The target, a DUF2489 domain-containing protein from Leptonema illini: MPLKSDLPPHEAQALARKRLVQTCHDMLDGRLTFLEGTIKICSLRFDLGIQERDPDIIVFVGIDSLTDYLPPGHTHHLWDSNALKRLQPEFEREEAWAREYGTPACENLIRRFSQETGESAGNSIS

The starting binder, a nanobody: DVQLQESGGGLVQAGGSLRLSCAASGSGFSFYIAGWWRQAPGKEREFVARIDSNGRKRLADSVKGRFTISIDSAENTLALQMNRLKPEDTAVYYCFAFDGERYWGQGTQVTVSS

Here is the predicted structure of the unmutated complex.
Amino acid sequence: MPLKSDLPPHEAQALARKRLVQTCHDMLDGRLTFLEGTIKICSLRFDLGIQERDPDIIVFVGIDSLTDYLPPGHTHHLWDSNALKRLQPEFEREEAWAREYGTPACENLIRRFSQETGESAGNSIS
Amino acid sequence: DVQLQESGGGLVQAGGSLRLSCAASGSGFSFYIAGWWRQAPGKEREFVARIDSNGRKRLADSVKGRFTISIDSAENTLALQMNRLKPEDTAVYYCFAFDGERYWGQGTQVTVSS
């Protein structure tokens, strides 16, 4: 059975932070919905080496908590198509809210962690 | 260990008004999101309204223009003002709050008679 990671702890943390920054970019740029991006951010949170109640991460814990009644996108092939169609207005309303509520936290997370990746000042405060 | 307590429910005739309040136990409690859900007998829980820490409010389409959600900063309570009540608004109303964990109140009955 393969190990979870053979990297030193600080290198594994840097990788998780790089994945976080990419996820935030995908969400802001529309390649990933905020509802699905929230799931990814929440899955990464214990690998980031930050406080449990980090003020930016907790935004996504809140989005996840309030929208967990909706089927995650990766499970949609398991659902009846008419049931998903009836939920579409709820998906649209929650996505719009999640984007408005979560955008500042995405921008903060990019700014906070992009310095370790060498990203330009155009993605963070120089 | 936060406990939420609703108040203000009761029986009202159609067209009437009620104001629900939700108080949290403990000092130092703060929340990022708070709001109201409701559940009519035999139906699934339904979103009613919420307010987030940026002050943004969202109300269900079925209650827009009739219900108002607010924070009473003097009493540190969440309020739901319900105007022009209809029999379809009859339900148990639950307060919720999120501070990193999600909390639910015990619920308060609202009954709107025709």

The site was largely helical. The target's Ile58, Val61, Gly62, Ser65 and Leu66 formed a mostly nonpolar patch, met chiefly by the binder's CDR3, while its Trp97 and Tyr101 faced CDR1 and CDR2. Charged target residues lay around them, including Arg53, Asp68, Glu90, Arg93, Glu94 and Glu100.

Residues are numbered sequentially along each chain, not by an antibody scheme, and all edits were to the binder. Every structure and binding outcome here was computed, not measured.

The first step put methionine in place of Phe96 and asparagine in place of Phe98; predicted binding diminished. Phe98 had covered the target's Ile58, Val61, Gly62 and Ser65, whereas asparagine offered only a hydrogen bond to Ser65. Met96 hardly reached the target's Leu66. One polar bond was probably poor compensation for the packing of two rings.

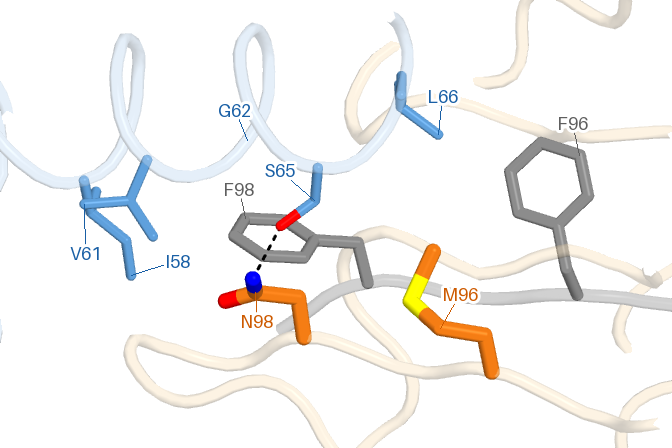
Asn98 and Met96 near the target's Ile58, Val61, Ser65 and Leu66, with old side chains gray, new ones orange and target residues blue. Here and below, any dashes link polar atoms that lie close in one sampled model; the description keeps to bonds found in a majority of the models.

Next came serine in place of Arg56, lysine in place of Arg58 and histidine in place of Arg102. These seemed to leave predicted affinity far lower, with no reliable pose. Arg56 and Arg102 had formed salt bridges with the target's Glu100 and Asp68. Removing both may have been costly, though no single edit could be blamed.

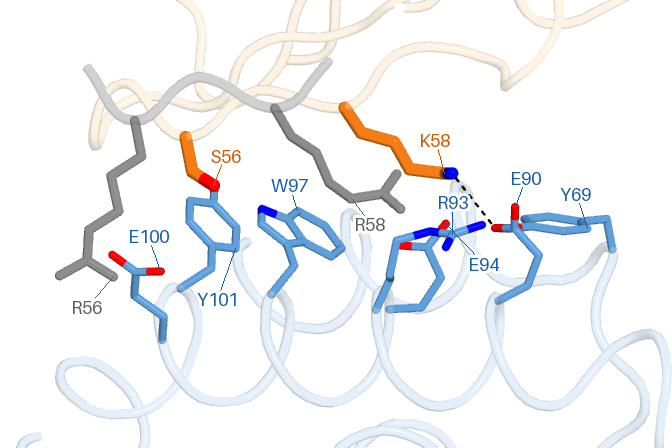
Lys58 and Ser56 with the target's Glu90, Arg93, Glu94 and Glu100.

The variant with tyrosine in place of Arg50 and glycine in place of Asp99 was expected to lose much of its affinity, and could not be placed with confidence. Arg50 had lain against the target's Leu66 and Trp97 while pairing with Glu94, a role a rigid ring may not fill. Asp99 had bonded to the target's Arg53 through its backbone, which glycine could have loosened.

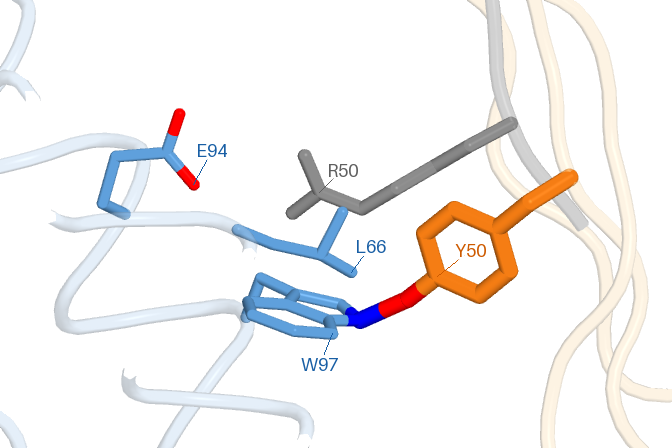
Tyr50 with the target's Leu66, Glu94 and Trp97.

With tyrosine in place of Phe98, arginine in place of Asp99 and alanine in place of Gly100, computed affinity declined sharply and the pose became uncertain. Tyrosine added a hydroxyl to a ring that had faced mostly nonpolar surface, and arginine brought positive charge near the target's Arg53. Either might have hurt, as might stiffening the loop at Gly100.

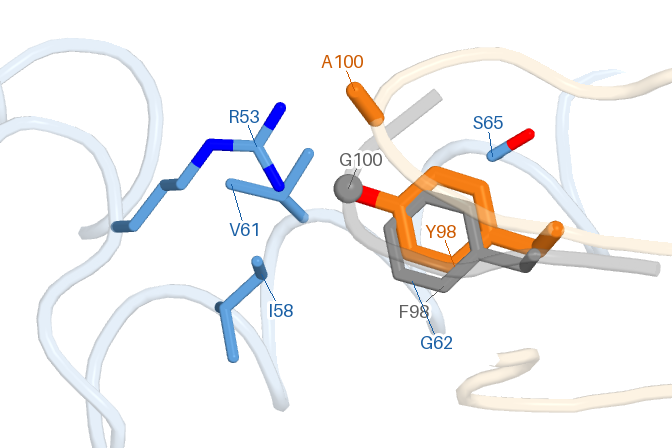
Tyr98 and Ala100 with the target's Arg53, Ile58, Val61 and Ser65.

Another mutant carried threonine in place of Arg50, isoleucine in place of Asp52 and leucine in place of Phe98; predicted binding was greatly diminished. No dependable pose emerged. The edits removed the groups that had paired with the target's Glu94 and hydrogen-bonded to its Trp97, and shrank the side chain covering its nonpolar patch.

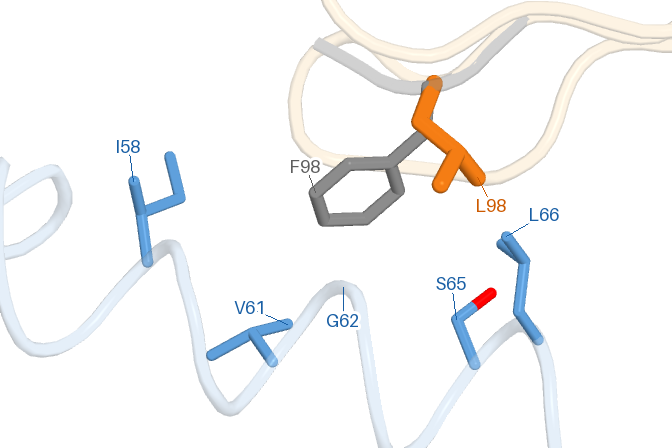
Leu98, laid onto the earlier design's pose, with the target's Ile58, Val61, Gly62 and Leu66.

Asparagine in place of Phe98 and tyrosine in place of Asp99 appeared to leave modelled affinity lower. Without a trustworthy pose, new contacts could not be read. Both variants bearing Asn98 had now fallen behind, consistent with the surface around the target's Val61 and Gly62 preferring a large nonpolar partner.

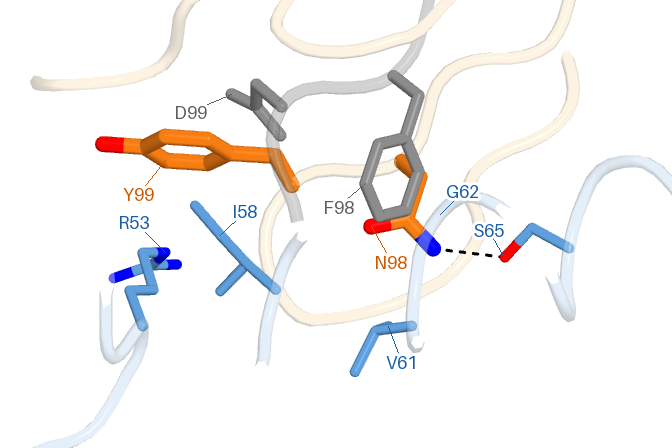
Asn98 and Tyr99 with the target's Arg53, Ile58, Val61 and Ser65.

The variant with methionine in place of Arg50 and tryptophan in place of Phe96 was predicted to keep about the same affinity. Met50 gave up the salt bridge to the target's Glu94 and the contact with Trp97, but packed against Leu66 and Tyr101. Trp96 reached the target's Ser65 as well as Leu66. The bridge was apparently dispensable here, perhaps offset by new packing. The starting design remained the best design so far.

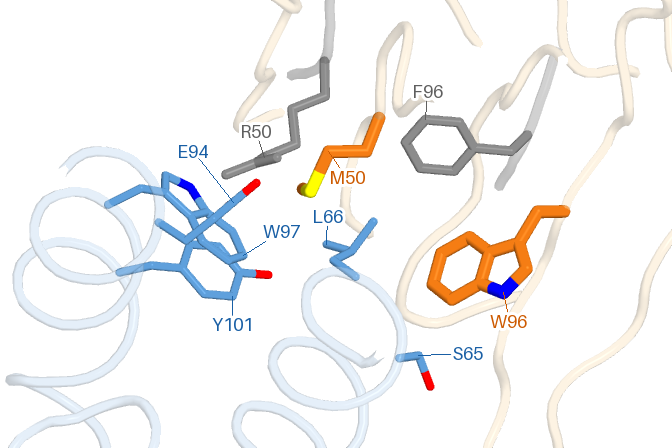
Met50 and Trp96 with the target's Ser65, Leu66, Glu94 and Tyr101.

With glutamate in place of Phe96, tyrosine in place of Phe98 and phenylalanine in place of Gly100, affinity fell steeply in silico, and no convincing pose was found. A carboxylate was a poor chemical match for the target's Leu66, and the two new rings may have crowded CDR3.

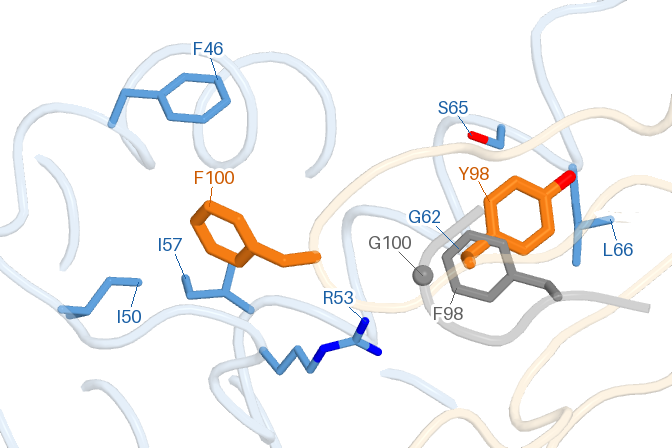
Tyr98 and Phe100 with the target's Phe46, Arg53, Gly62 and Leu66.

The next mutant had leucine in place of Tyr32, aspartate in place of Ser53 and alanine in place of Asn54; predicted binding was essentially preserved. Leucine took over the packing against the target's Ile58. Asp53 only grazed the target's Tyr101, as serine had, and Ala54 lost an equally faint touch. Little had changed at the interface, and the edits were not kept.

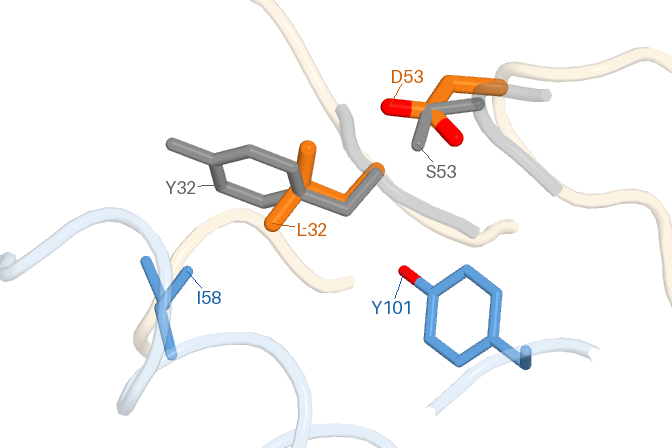
Leu32 and Asp53 with the target's Ile58 and Tyr101.

Asparagine in place of Tyr32 and lysine in place of Arg102 seemed to leave predicted affinity higher. Lys102 kept the salt bridge to the target's Asp68 and packed against Ser65, while Asn32 let go of Ile58. Elsewhere, the binder's Ser53 gained a hydrogen bond to the target's Tyr101, and its Arg58 a salt bridge to Glu90. The benefit may have come through these indirect adjustments. Both edits were carried forward.

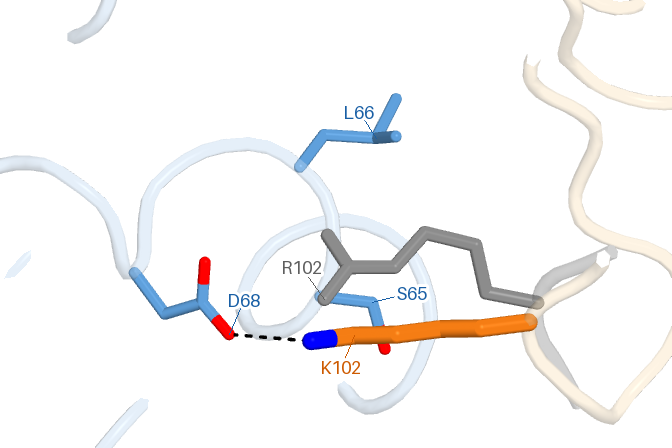
Lys102 with the target's Ser65, Leu66 and Asp68.

The variant with aspartate in place of Ser53, tryptophan in place of Phe98 and methionine in place of Gly100 was expected to gain affinity over the best design so far. Trp98 still covered the target's Val61, Gly62 and Ser65, traded Ile58 for Leu66, and hydrogen-bonded to Ser65. Tryptophan can supply such a bond without sacrificing aromatic surface. Met100 packed against the target's Arg53 and Ile58, which glycine had merely brushed, and Asp53 added packing to the hydrogen bond with Tyr101. All three edits were kept.

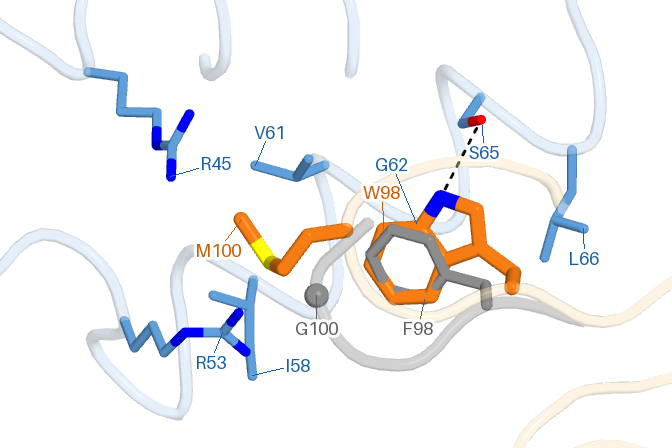
Trp98 and Met100 with the target's Arg53, Ile58, Val61, Ser65 and Leu66.

With methionine in place of Ile33, glutamate in place of Asp52 and serine in place of Asn54, computed affinity dropped far below that of the best design so far. Met33 touched more of the target, but the pose shifted. Glu52 lacked aspartate's hydrogen bond to the target's Trp97, and the binder's Asp53 switched its bond from Tyr101 to Trp97. The binder's Asp61 also came near the like-charged target residue Glu90. The longer side chains may have pushed a close fit out of register.

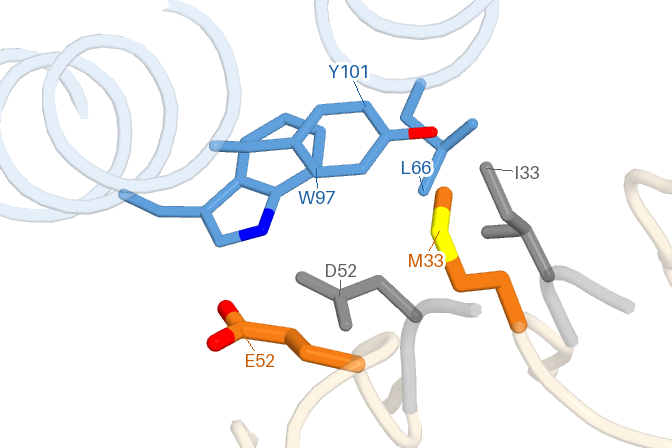
Met33 and Glu52 with the target's Leu66, Trp97 and Tyr101.

A further mutant had asparagine in place of Asp53 and phenylalanine in place of Trp98; predicted binding was much diminished. Asn53 lost the hydrogen bond and packing with the target's Tyr101. Phe98 regained the target's Ile58 but lost Ser65 and Leu66. Met100 was still present, so it could not sustain the earlier gain in this setting, pointing to Trp98, Asp53 or both.

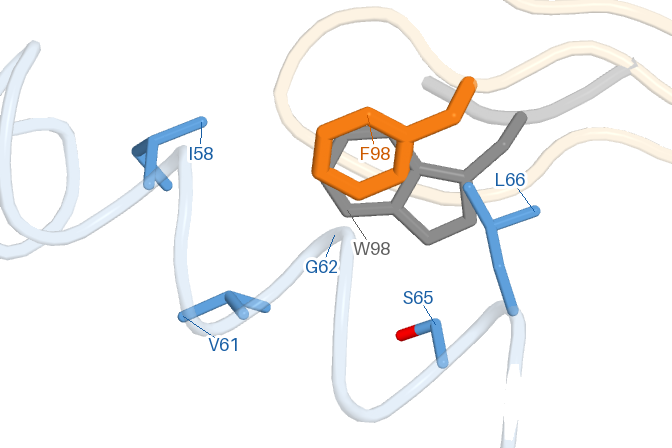
Phe98 with the target's Ile58, Val61, Gly62, Ser65 and Leu66.

Methionine in place of Asp52, tryptophan in place of Phe96 and serine in place of Lys102 appeared to leave modelled affinity far lower, with no settled pose. Trp96 had been tolerated earlier, though not alongside Trp98. Likelier causes were the removal of the groups that had bonded to the target's Trp97 and Asp68.

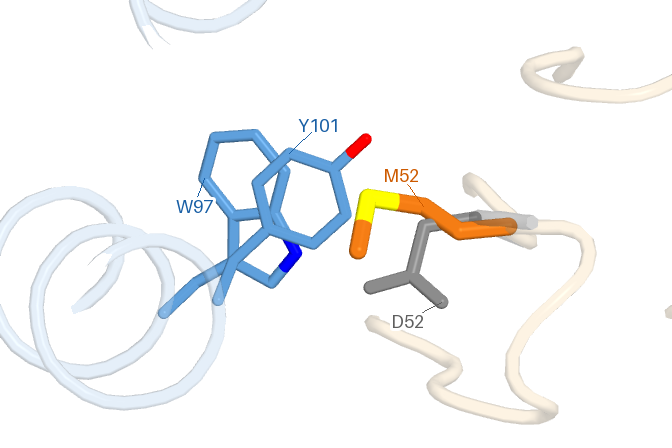
Met52, laid onto the earlier design's pose, with the target's Trp97 and Tyr101.

The variant with tyrosine in place of Arg56 and leucine in place of Phe96 was predicted to match the best design so far, and was not adopted. Tyr56 packed against the target's Glu100 without a salt bridge, and Leu96 still met Leu66. The binder's Trp98 lost its bond to Ser65, while its Ile33 gained the target's Trp97 and Tyr101. Neither a charge at binder position 56 nor a ring at 96 seemed essential.

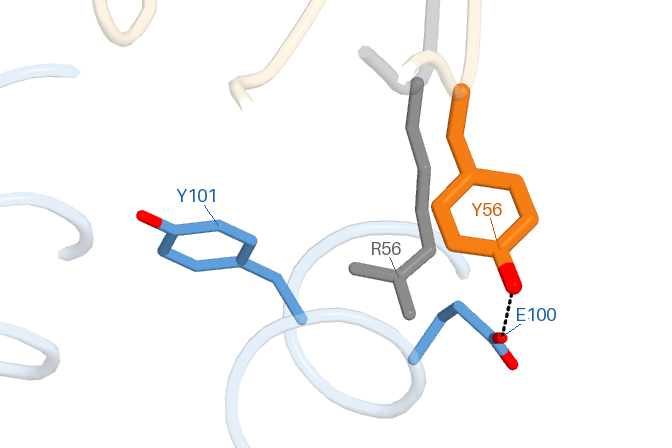
Tyr56 with the target's Glu100 and Tyr101.

With isoleucine in place of Gly28, serine in place of Phe29 and asparagine in place of Arg56, affinity improved in silico. Binder positions 28 and 29 made no lasting target contact before or after, and Asn56 kept only the packing against the target's Glu100. The binder's Ile33 gained the target's Gly62, Trp97 and Tyr101, though its Trp37 lost Tyr69. CDR1 may have settled better, but the edited residues' own contacts did not explain the gain. This became the best design so far.

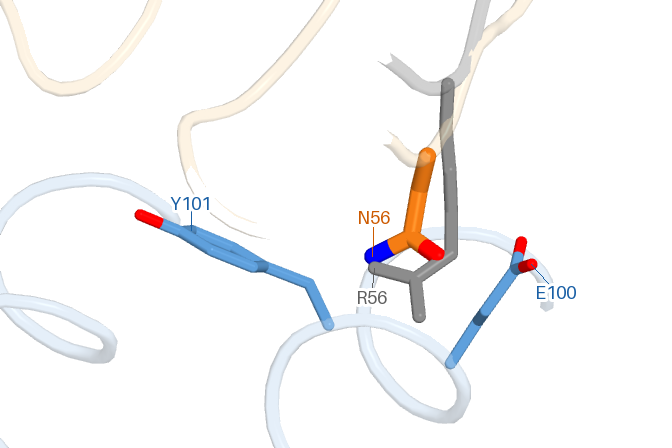
Asn56 with the target's Glu100 and Tyr101.

Then came glycine in place of Asn54, glycine in place of Met100 and aspartate in place of Glu101; predicted binding was roughly preserved. Gly54 gave up packing against the target's Tyr101, and Gly100 against its Ile58 and Val61, while Asp101 just grazed its Arg53. The binder's Asp99 gained a backbone hydrogen bond to that arginine, possibly compensating. These edits were not kept.

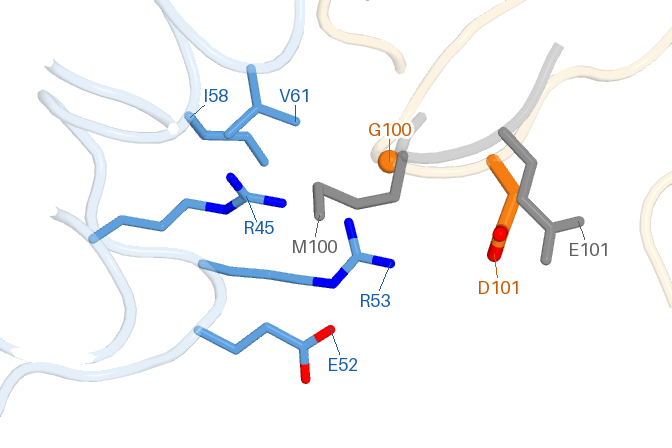
Gly100 and Asp101 with the target's Arg53, Ile58 and Val61.

The best design overall carried Ile28, Ser29, Asn32, Asp53, Asn56, Trp98, Met100 and Lys102. It was predicted to bind far better than the start, with a confidently modelled interface.

Its sequence: DVQLQESGGGLVQAGGSLRLSCAASGSISSFNIAGWWRQAPGKEREFVARIDDNGNKRLADSVKGRFTISIDSAENTLALQMNRLKPEDTAVYYCFAWDMEKYWGQGTQVTVSS

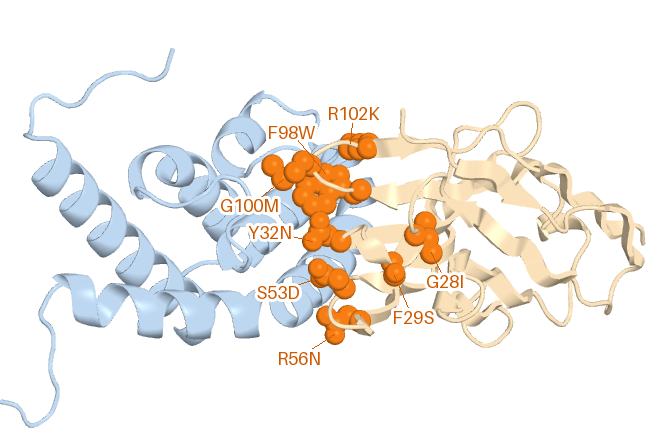
The whole final complex, with the target pale blue, the binder pale orange and side chains that differ from the start as orange spheres.

Since the edits always came in groups, the preferences at single positions remain inferences. The predictions favor a large aromatic at binder position 98, best of all tryptophan, covering the target's Ile58, Val61, Gly62, Ser65 and Leu66, with a nonpolar neighbor at 96 against Leu66. Against the target's Trp97 and Tyr101, they favor Ile33 for packing and short hydrogen-bonding aspartates at binder positions 52 and 53. They also favor a long side chain at 50, arginine or methionine, over Leu66. At the edges, the favored design paired its Lys102 with the target's Asp68, Arg58 with Glu90 and Glu94, Asp61 with Arg93, and Asp99 with Arg53.

Binder positions 32, 54, 56 and 100 appeared more forgiving. The predictions argue against a smaller or hydroxyl-bearing side chain at 98, a charge at 96, replacing Asp52 or Asp99, and giving up the positive charge at 102.